# Reshaping a minibinder against a Pantoea LprI-like protein

The target is a lysozyme inhibitor LprI-like N-terminal domain-containing protein from Pantoea, possibly just one domain of it.

Target sequence: MKRLHKLALIAVSLGISASALAEDTCVKQPSDGALFQCTVQQKKLAEDDLNKEYQTAKKRIVQMYGTQKKLADDYVATLVDTQRSWLRYRDGQCKLEAFAAEEGSNANAVATNLCVIRIDKERTAILKQLPY

Starting minibinder, 77 residues: MKWWEGITAEELKDPEFLMRLAYRFTPDPEIAAEIAEAGRKFVESLPPSEIEGSNSRLFLAFLQAGREIQAREAAKQ

Predicted starting complex, target first:
């Protein structure tokens, strides 16, 4: 509103998303080993959340269509196929993001995991909107 | 294969070494220089006890710099 928040906060927040500042604590870890272990743990949490929301979204779809079983089945079948395609996309994209670090290196593994965490969270948010 | 493992503290402080690493992200020398500078600032920000073993965090600093450059260029459109 008329507070000074606008000038200072806008300058800081425009270049960085809130999720980037609330980023996992992994990048603040004091060593490469601690960083890697942090990304493994955060990846498991993001994967668990994604899988939970995926199953919950299927239930919402079935409930929305009620007695219109064929429409529900077709919607769910489309979601299942789309999720399979999305997984291939995610894995390819994360290979690209880690490409500048050698396969087998800690840098490659960390960058891959952080990419997976980010994309999983984005997908989870999209799945929460289903059904349209 | 070993560019992001086994990097010594001396190498992490070497601007030419950082430029060689930055060229793995881009062929553009001006963009590579921006990325290398972000890496230099990252290493300067570390306590001396953390410089050894900071290779992956340096890699992430390089990635972040590249993303910020892309966002800056996209914002001009």
């Amino acid at each position: 509103m008329k507070r000074l928040h606008k000038l200072a906060l806008i300058a800081v927040s425009l270049g960085i998303s809130a999720s980037a500042l609330a980023e996992d604590t992994c990048v603040k870890q004091p060593s490469d080993g601690a960083l890697f272990q942090c990304t493994v743990q955060q990846k498991k949490l993001a994967e668990d959340d994604l899988n939970k929301e995926y199953q919950t979204a299927k239930k919402r779809i079935v409930q929305m269509y009620g007695t219109q079983k064929k429409l529900a089945d077709d919607y769910v079948a489309t979601l299942v196929d789309t999720q399979r395609s999305w997984l291939r996309y995610r894995d390819g994209q994360c290979k690209l993001e880690a490409f500048a670090a050698e396969e087998g290196s800690n840098a490659n593994a960390v960058a891959t995991n952080l990419c997976v965490i980010r994309i999983d969270k984005e997908r989870t948010a999209i799945l929460k909107q289903l059904p349209y | 294969m070993k560019w992001w493992e086994g990097i010594t503290a001396e190498e992490l402080k070497d601007p030419e070494f950082l430029m060689r690493l930055a060229y793995r992200f881009t062929p553009d020398p001006e963009i590579a220089a921006e990325i290398a500078e972000a890496g230099r600032k990252f290493v300067e920000s570390l306590p001396p006890s953390e410089i050894e073993g900071s290779n992956s965090r340096l890699f992430l600093a390089f990635l972040q710099a590249g993303r910020e450059i892309q966002a800056r260029e996209a914002a001009k459109q």

The site on the target combines a nonpolar surface (V27, L35, F36, A100, A101, A107, V110, A111, L114) with acidic residues such as D32, E97 and E102. The binder meets it mainly with helix 4, assisted by helix 2 and the N-terminal loop.

All structures and outcomes here are computed, not measured in an assay. Each variant is built on and compared with the baseline, the best design so far. Mutations always refer to the binder.

## 1. M1I, E50R, N55L, S56G

In the binder's loops, M1 grazes target E102 and E50 rests on P30. On helix 4, N55 and S56 hydrogen-bond to target D32, and the serine also bonds to N106 and A107.

Introduce these four mutations and what you get is a decline in predicted binding, so the starting design stays. No reliable pose emerges. Glycine may loosen the helix while removing the serine's contacts, but its effect is not isolated.

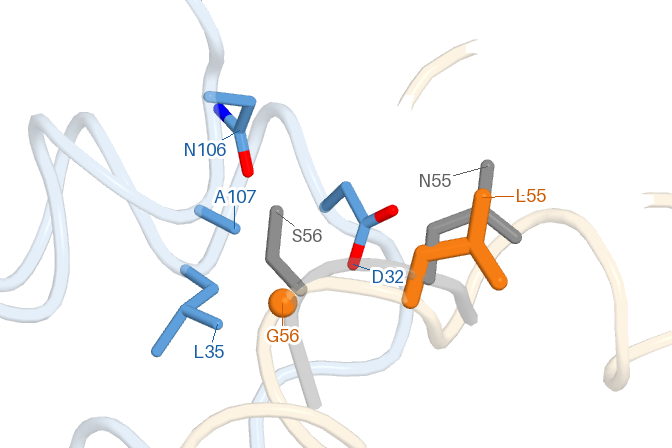
S56G and N55L near target D32, L35, N106 and A107, with old side chains gray, new ones orange and target residues blue. Dashes in these pictures mark polar contacts in a single prediction; only those that persist from model to model count as bonds in the text.

## 2. S56L, L60A

On helix 4, S56 makes polar contacts around target D32 and N106, while L60 lies against target L35, V110, A111 and L114.

The computed effect is favorable for binding, and both mutations enter the baseline. L56 keeps the backbone hydrogen bond to target D32 and nestles among L35, F36, N106, A107 and V110. A60 meets target V27, and binder R57 gains a salt bridge to D32. Moving the leucine one helical turn earlier probably fits the nonpolar surface better.

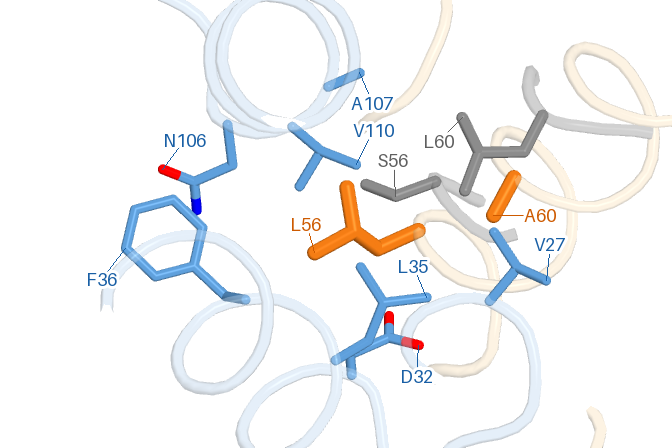
S56L and L60A with target V27, D32, L35, F36 and V110.

## 3. K2N, W3A

Loop residues K2 and W3 only brush target E102.

This pair seems to help predicted binding and is kept. N2 lightly touches target E102 and S105, the A3 backbone hydrogen-bonds to E102, and binder R24 gains a salt bridge to that same glutamate. Shedding a bulky, little-used ring may let the loop settle.

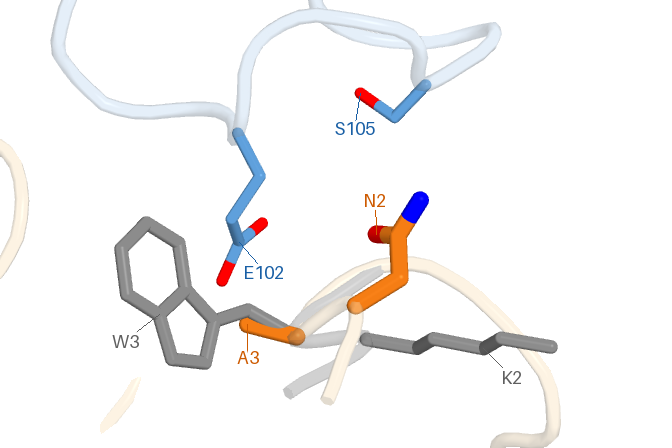
W3A and K2N near target E102 and S105, with the old binder overlaid on the new pose.

## 4. L12K, N55D

L12, on helix 1, has no lasting target contact. N55 hydrogen-bonds through its backbone to target D32.

With these mutations, the binder is predicted to hold the target far more firmly, and both carry forward. The contacts are unchanged and do not explain the gain. Aspartate often stabilizes a helix's first turn and might do so in helix 4, but L12K could also contribute.

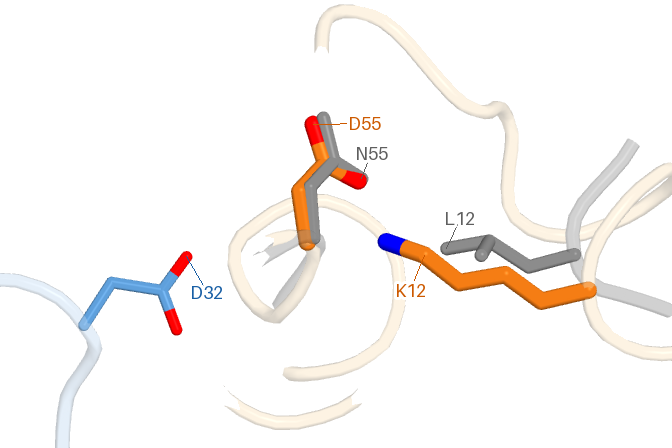
N55D and L12K, shown with target D32.

## 5. W4F, R20K, F62M, R67K

Loop residue W4 hydrogen-bonds to the target's A100 backbone and covers A101 and A107. On helix 4, R67 engages target E97 through packing, a hydrogen bond and a salt bridge. R20 and F62 make no consistent contact.

Introduce all four and modelled binding improves, giving a new baseline. F4 only skims the tryptophan's former partners, but binder N2 now leans on target E102 and S105. K67 pairs with both E23 and E97, despite the target's positive R118 nearby. The added charge pairing may help, though no single mutation can take the credit.

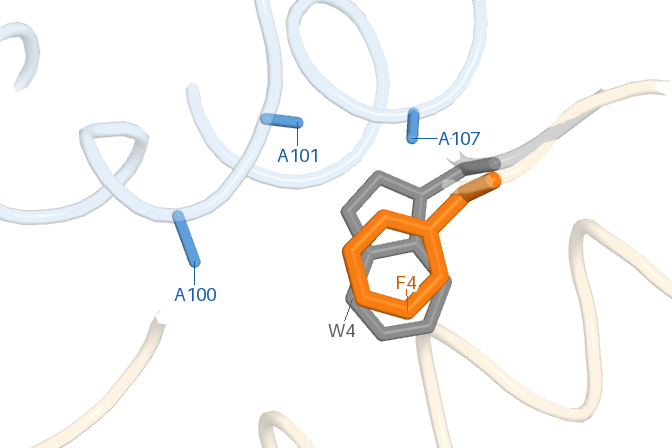
W4F beside target A100, A101 and A107, with the old binder overlaid on the new pose.

## 6. E5K, A60F

Loop residue E5 grazes target S105 and N106, and A60 sits against target V27.

The predicted effect is strongly unfavorable, and the baseline stands. The binder cannot be placed with confidence. A phenyl ring at 60 may crowd the surface that L56 now occupies, although the charge reversal could also matter.

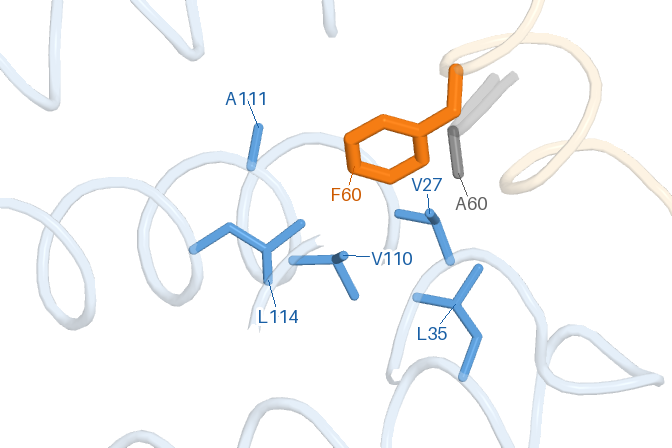
A60F with target V27, L35, V110, A111 and L114.

## 7. M1H, R57Y

M1 has little contact. R57, on helix 4, lies along target P30, S31 and L35, bonds to the P30 backbone and forms a salt bridge with D32.

This pair seems to hurt predicted binding badly and is dropped. H1 remains peripheral. In a shifted pose, Y57 reaches target K6 and Q29 but cannot form the salt bridge, and binder L56 loses F36 and V110. Binder D55 also sits near the like-charged target D32, suggesting that arginine's positive charge matters here.

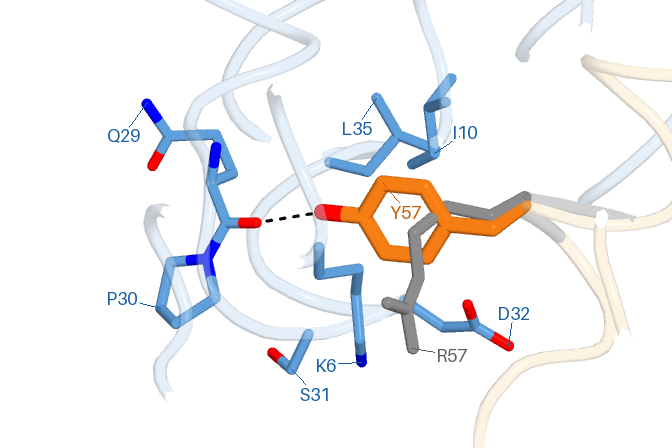
R57Y near target K6, Q29, P30, S31, D32 and L35, with the old binder overlaid on the new pose.

## 8. E5R, R24M

E5 skims target S105 and N106. R24, on helix 2, rests on target A100, bonds to its backbone and pairs with E102.

With these mutations, the binder is expected to hold the target much less firmly, so neither stays. The pose moves, R5 finds no stable partner, and M24 retains only the packing on A100. Binder A3 also loses its bond to E102. Methionine's inability to replace arginine's polar contacts is a likely cause.

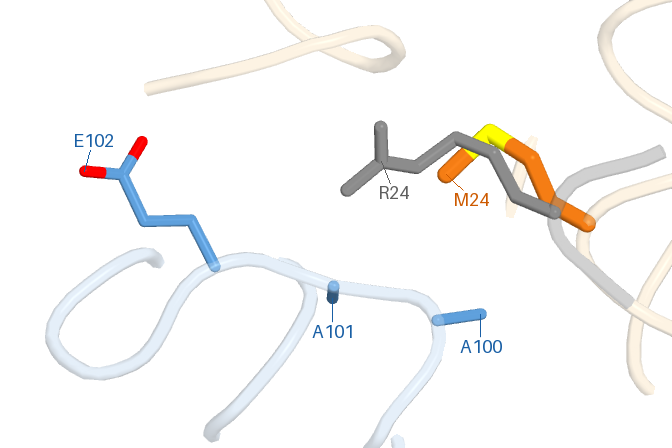
R24M beside target A100, A101 and E102.

## 9. M1L, A60K

M1 brushes target E102, while the A60 methyl group touches target V27.

Introduce this pair and what you get is a steep decline in computed binding, leaving the baseline unchanged. There is no trustworthy pose to inspect, but a long, charged lysine plausibly fits poorly in the nonpolar space at 60.

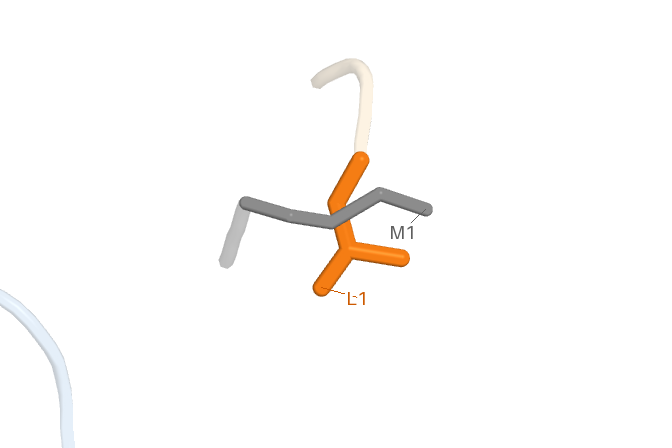
M1L, with the variant overlaid on the earlier design's pose and no target residue close enough to draw.

## 10. N2A, L56Y

N2 contacts target E102 and S105, and L56 fills the patch around target L35, F36 and V110.

The modelled effect is very unfavorable, and the pair is discarded. A2 keeps only a faint contact with E102. The pose shifts, with Y56 reaching target A111 and L114 instead of F36 and N106, and binder R57 loses its backbone bond to D32. Tyrosine may be too large to sit where leucine does.

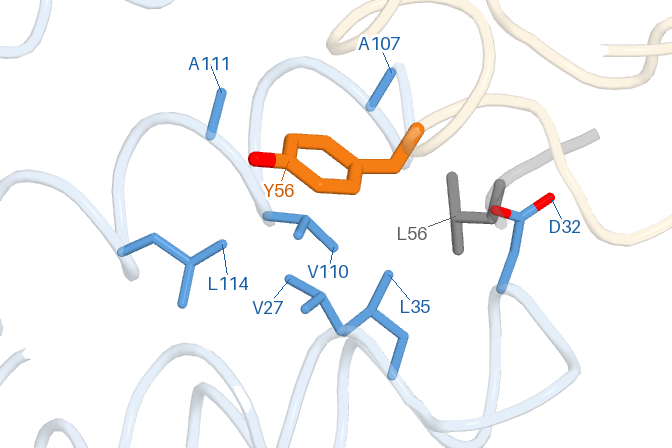
L56Y among target D32, L35, A107, V110, A111 and L114.

## 11. L56A, Q64G

L56 occupies that same patch, and Q64, farther along helix 4, hydrogen-bonds to target D24.

These mutations seem to hurt predicted binding severely and are not kept. No dependable pose results. Alanine probably leaves the patch underfilled, while glycine removes a hydrogen-bonding side chain and may weaken the helix.

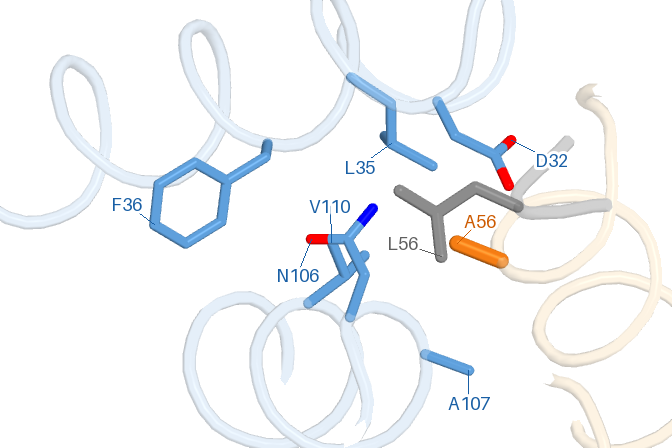
L56A with target D32, L35, F36, N106, A107 and V110.

## 12. F59L, A60K

On helix 4, F59 spreads over target A101, A107 and A111, and A60 meets target V27.

With this pair, the binder's predicted hold is far weaker, so the baseline remains. Its placement is uncertain. Leucine may cover the alanines less well than a flat ring, but A60K also appears in variant 9 and could account for the loss itself.

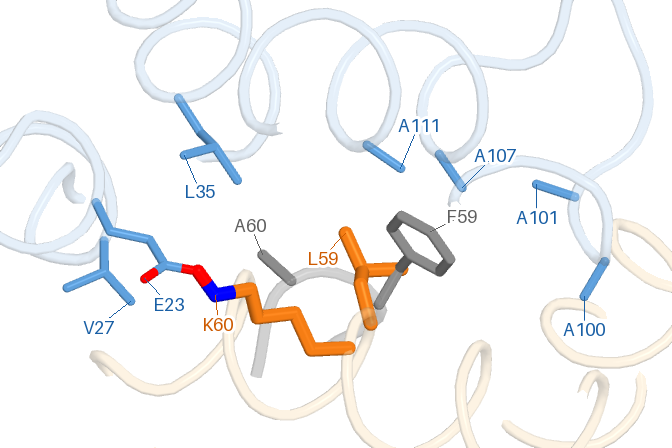
F59L and A60K near target V27, L35, A101, A107 and A111.

## 13. M1Q, D55S, F59Y, L63Y

M1 grazes target E102, and the D55 backbone bonds to target D32. F59 covers the target's alanines, with L63 also touching A111.

Introduce these four and computed binding falls sharply, so none is retained. Q1, S55 and Y59 preserve their predecessors' contacts. Y63 adds a hydrogen bond to target E97 and packing on E97 and L114, while binder K67 loses its salt bridge to E23. Burying a hydroxyl at 59 or giving up D55 might outweigh the additions, but the contacts leave the cause open.

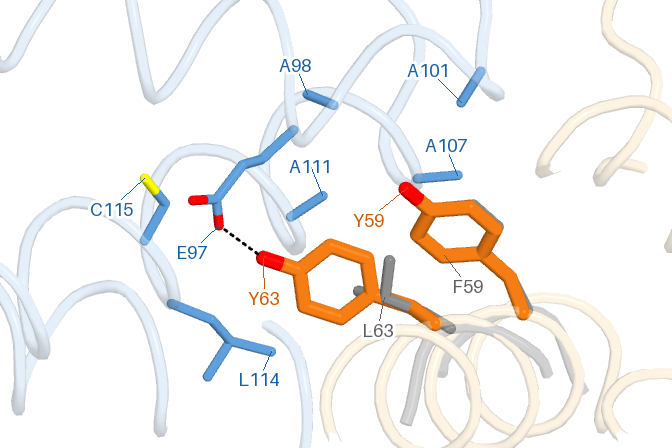
F59Y and L63Y with target E97, A101, A107, A111 and L114.

## 14. F4L, S54V

F4 lightly touches target A100, A101 and A107. S54, at the start of helix 4, just reaches target D32.

The predicted effect is markedly unfavorable, and both are set aside. V54 stays marginal and L4 packs more closely on A101 and A107, yet binder A3 and R24 lose their polar links to target E102. The loop may be gaining local packing at the expense of those links.

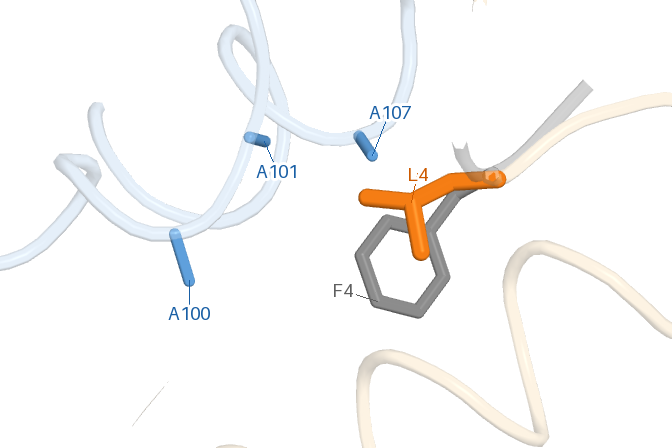
F4L beside target A100, A101 and A107.

## 15. F25L, R40Q

F25, on helix 2, presses against target A100. R40, on helix 3, has no regular partner on the target.

This variant seems to hurt modelled binding greatly and is dropped. L25 hardly reaches A100, binder R24 stops packing there, and N2 and A3 lose contacts with target E102, although M1 gains one. The ring at 25 may support this whole corner of the interface.

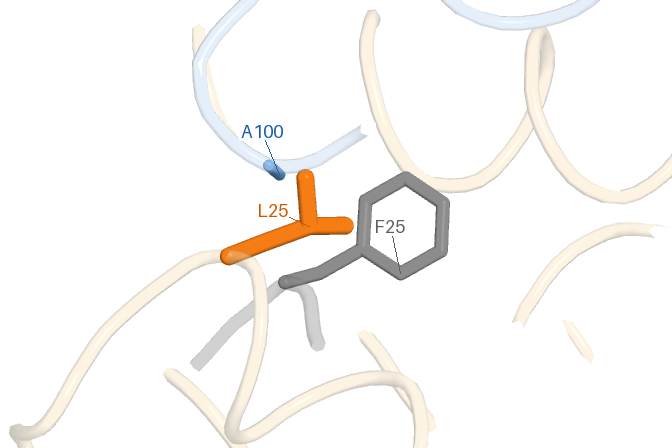
F25L next to target A100.

## 16. M1F, F25I

In the baseline, M1 skims target E102 and F25 rests on target A100.

With these mutations, the binder is predicted to hold far less firmly, and neither carries forward. F1 and I25 make only glancing contacts. Binder N2 gains a hydrogen bond to target S105, but the losses at N2, A3 and R24 recur. That repetition suggests that smaller aliphatic side chains cannot replace F25.

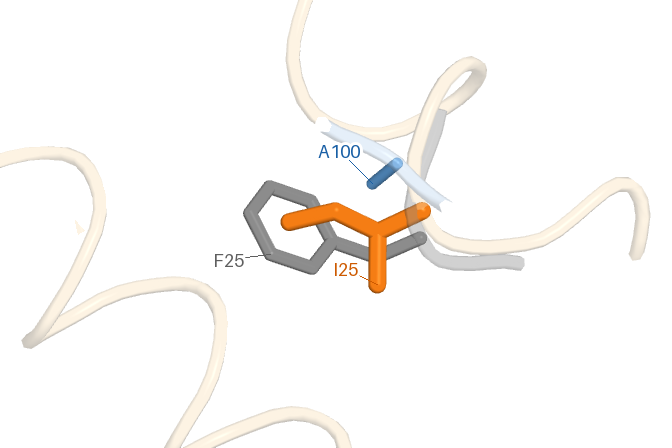
F25I next to target A100.

## 17. R24W, L56F

R24 links to target A100 and E102, and L56 sits among target L35, F36 and V110.

Introduce both aromatics and what you get is a large decline in predicted binding, so the baseline stays. No convincing pose is found. Tryptophan cannot supply the salt bridge, and phenylalanine, like tyrosine, may be too bulky at 56.

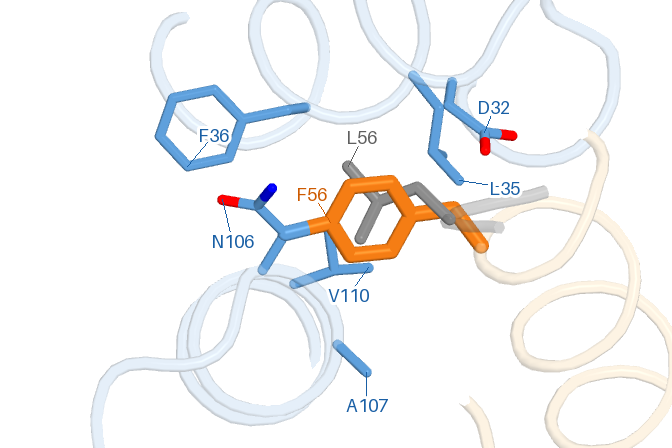
L56F with target D32, L35, F36, N106, A107 and V110.

## What this target wants from a binder

The best design is variant 5, which carries K2N, A3 in place of W3, W4F, L12K, R20K, N55D, S56L, L60A, F62M and R67K. Its interface is confidently modelled, and its predicted binding is far better than the starting design's.

Final sequence: MNAFEGITAEEKKDPEFLMKLAYRFTPDPEIAAEIAEAGRKFVESLPPSEIEGSDLRLFAAMLQAGKEIQAREAAKQ

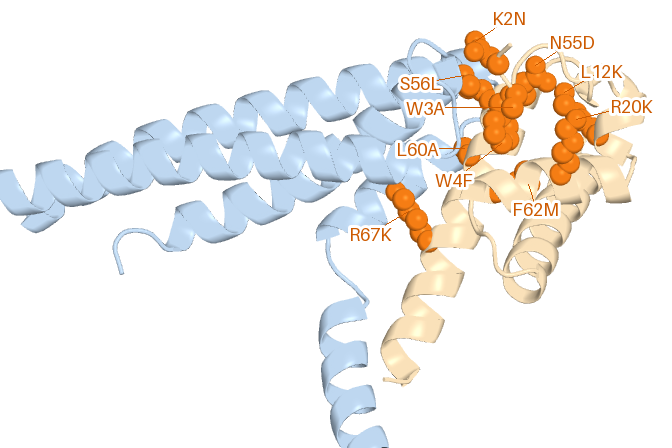
The final complex, with the target pale blue, the binder pale orange and side chains that differ from the start as orange spheres.

Because the mutations come in groups, preferences at single positions are inferences. On helix 4, the predictions favor closely sized nonpolar side chains: leucine at 56 against target L35, F36 and V110, phenylalanine at 59 and leucine at 63 on the alanine surface, and a small alanine at 60 beside V27. Aspartate at 55 accompanies the largest gain, together with lysine at 12.

Around that core, they favor partners for the target's acids: R57 for D32, Q64 for D24, K67 for E23 and E97, and R24 and the A3 backbone for E102. An aromatic F25 against target A100 appears to support the loop's contacts.

They disfavor enlarging or shrinking L56, putting bulk or charge at 60, trimming F25, and replacing either interface arginine with a neutral residue.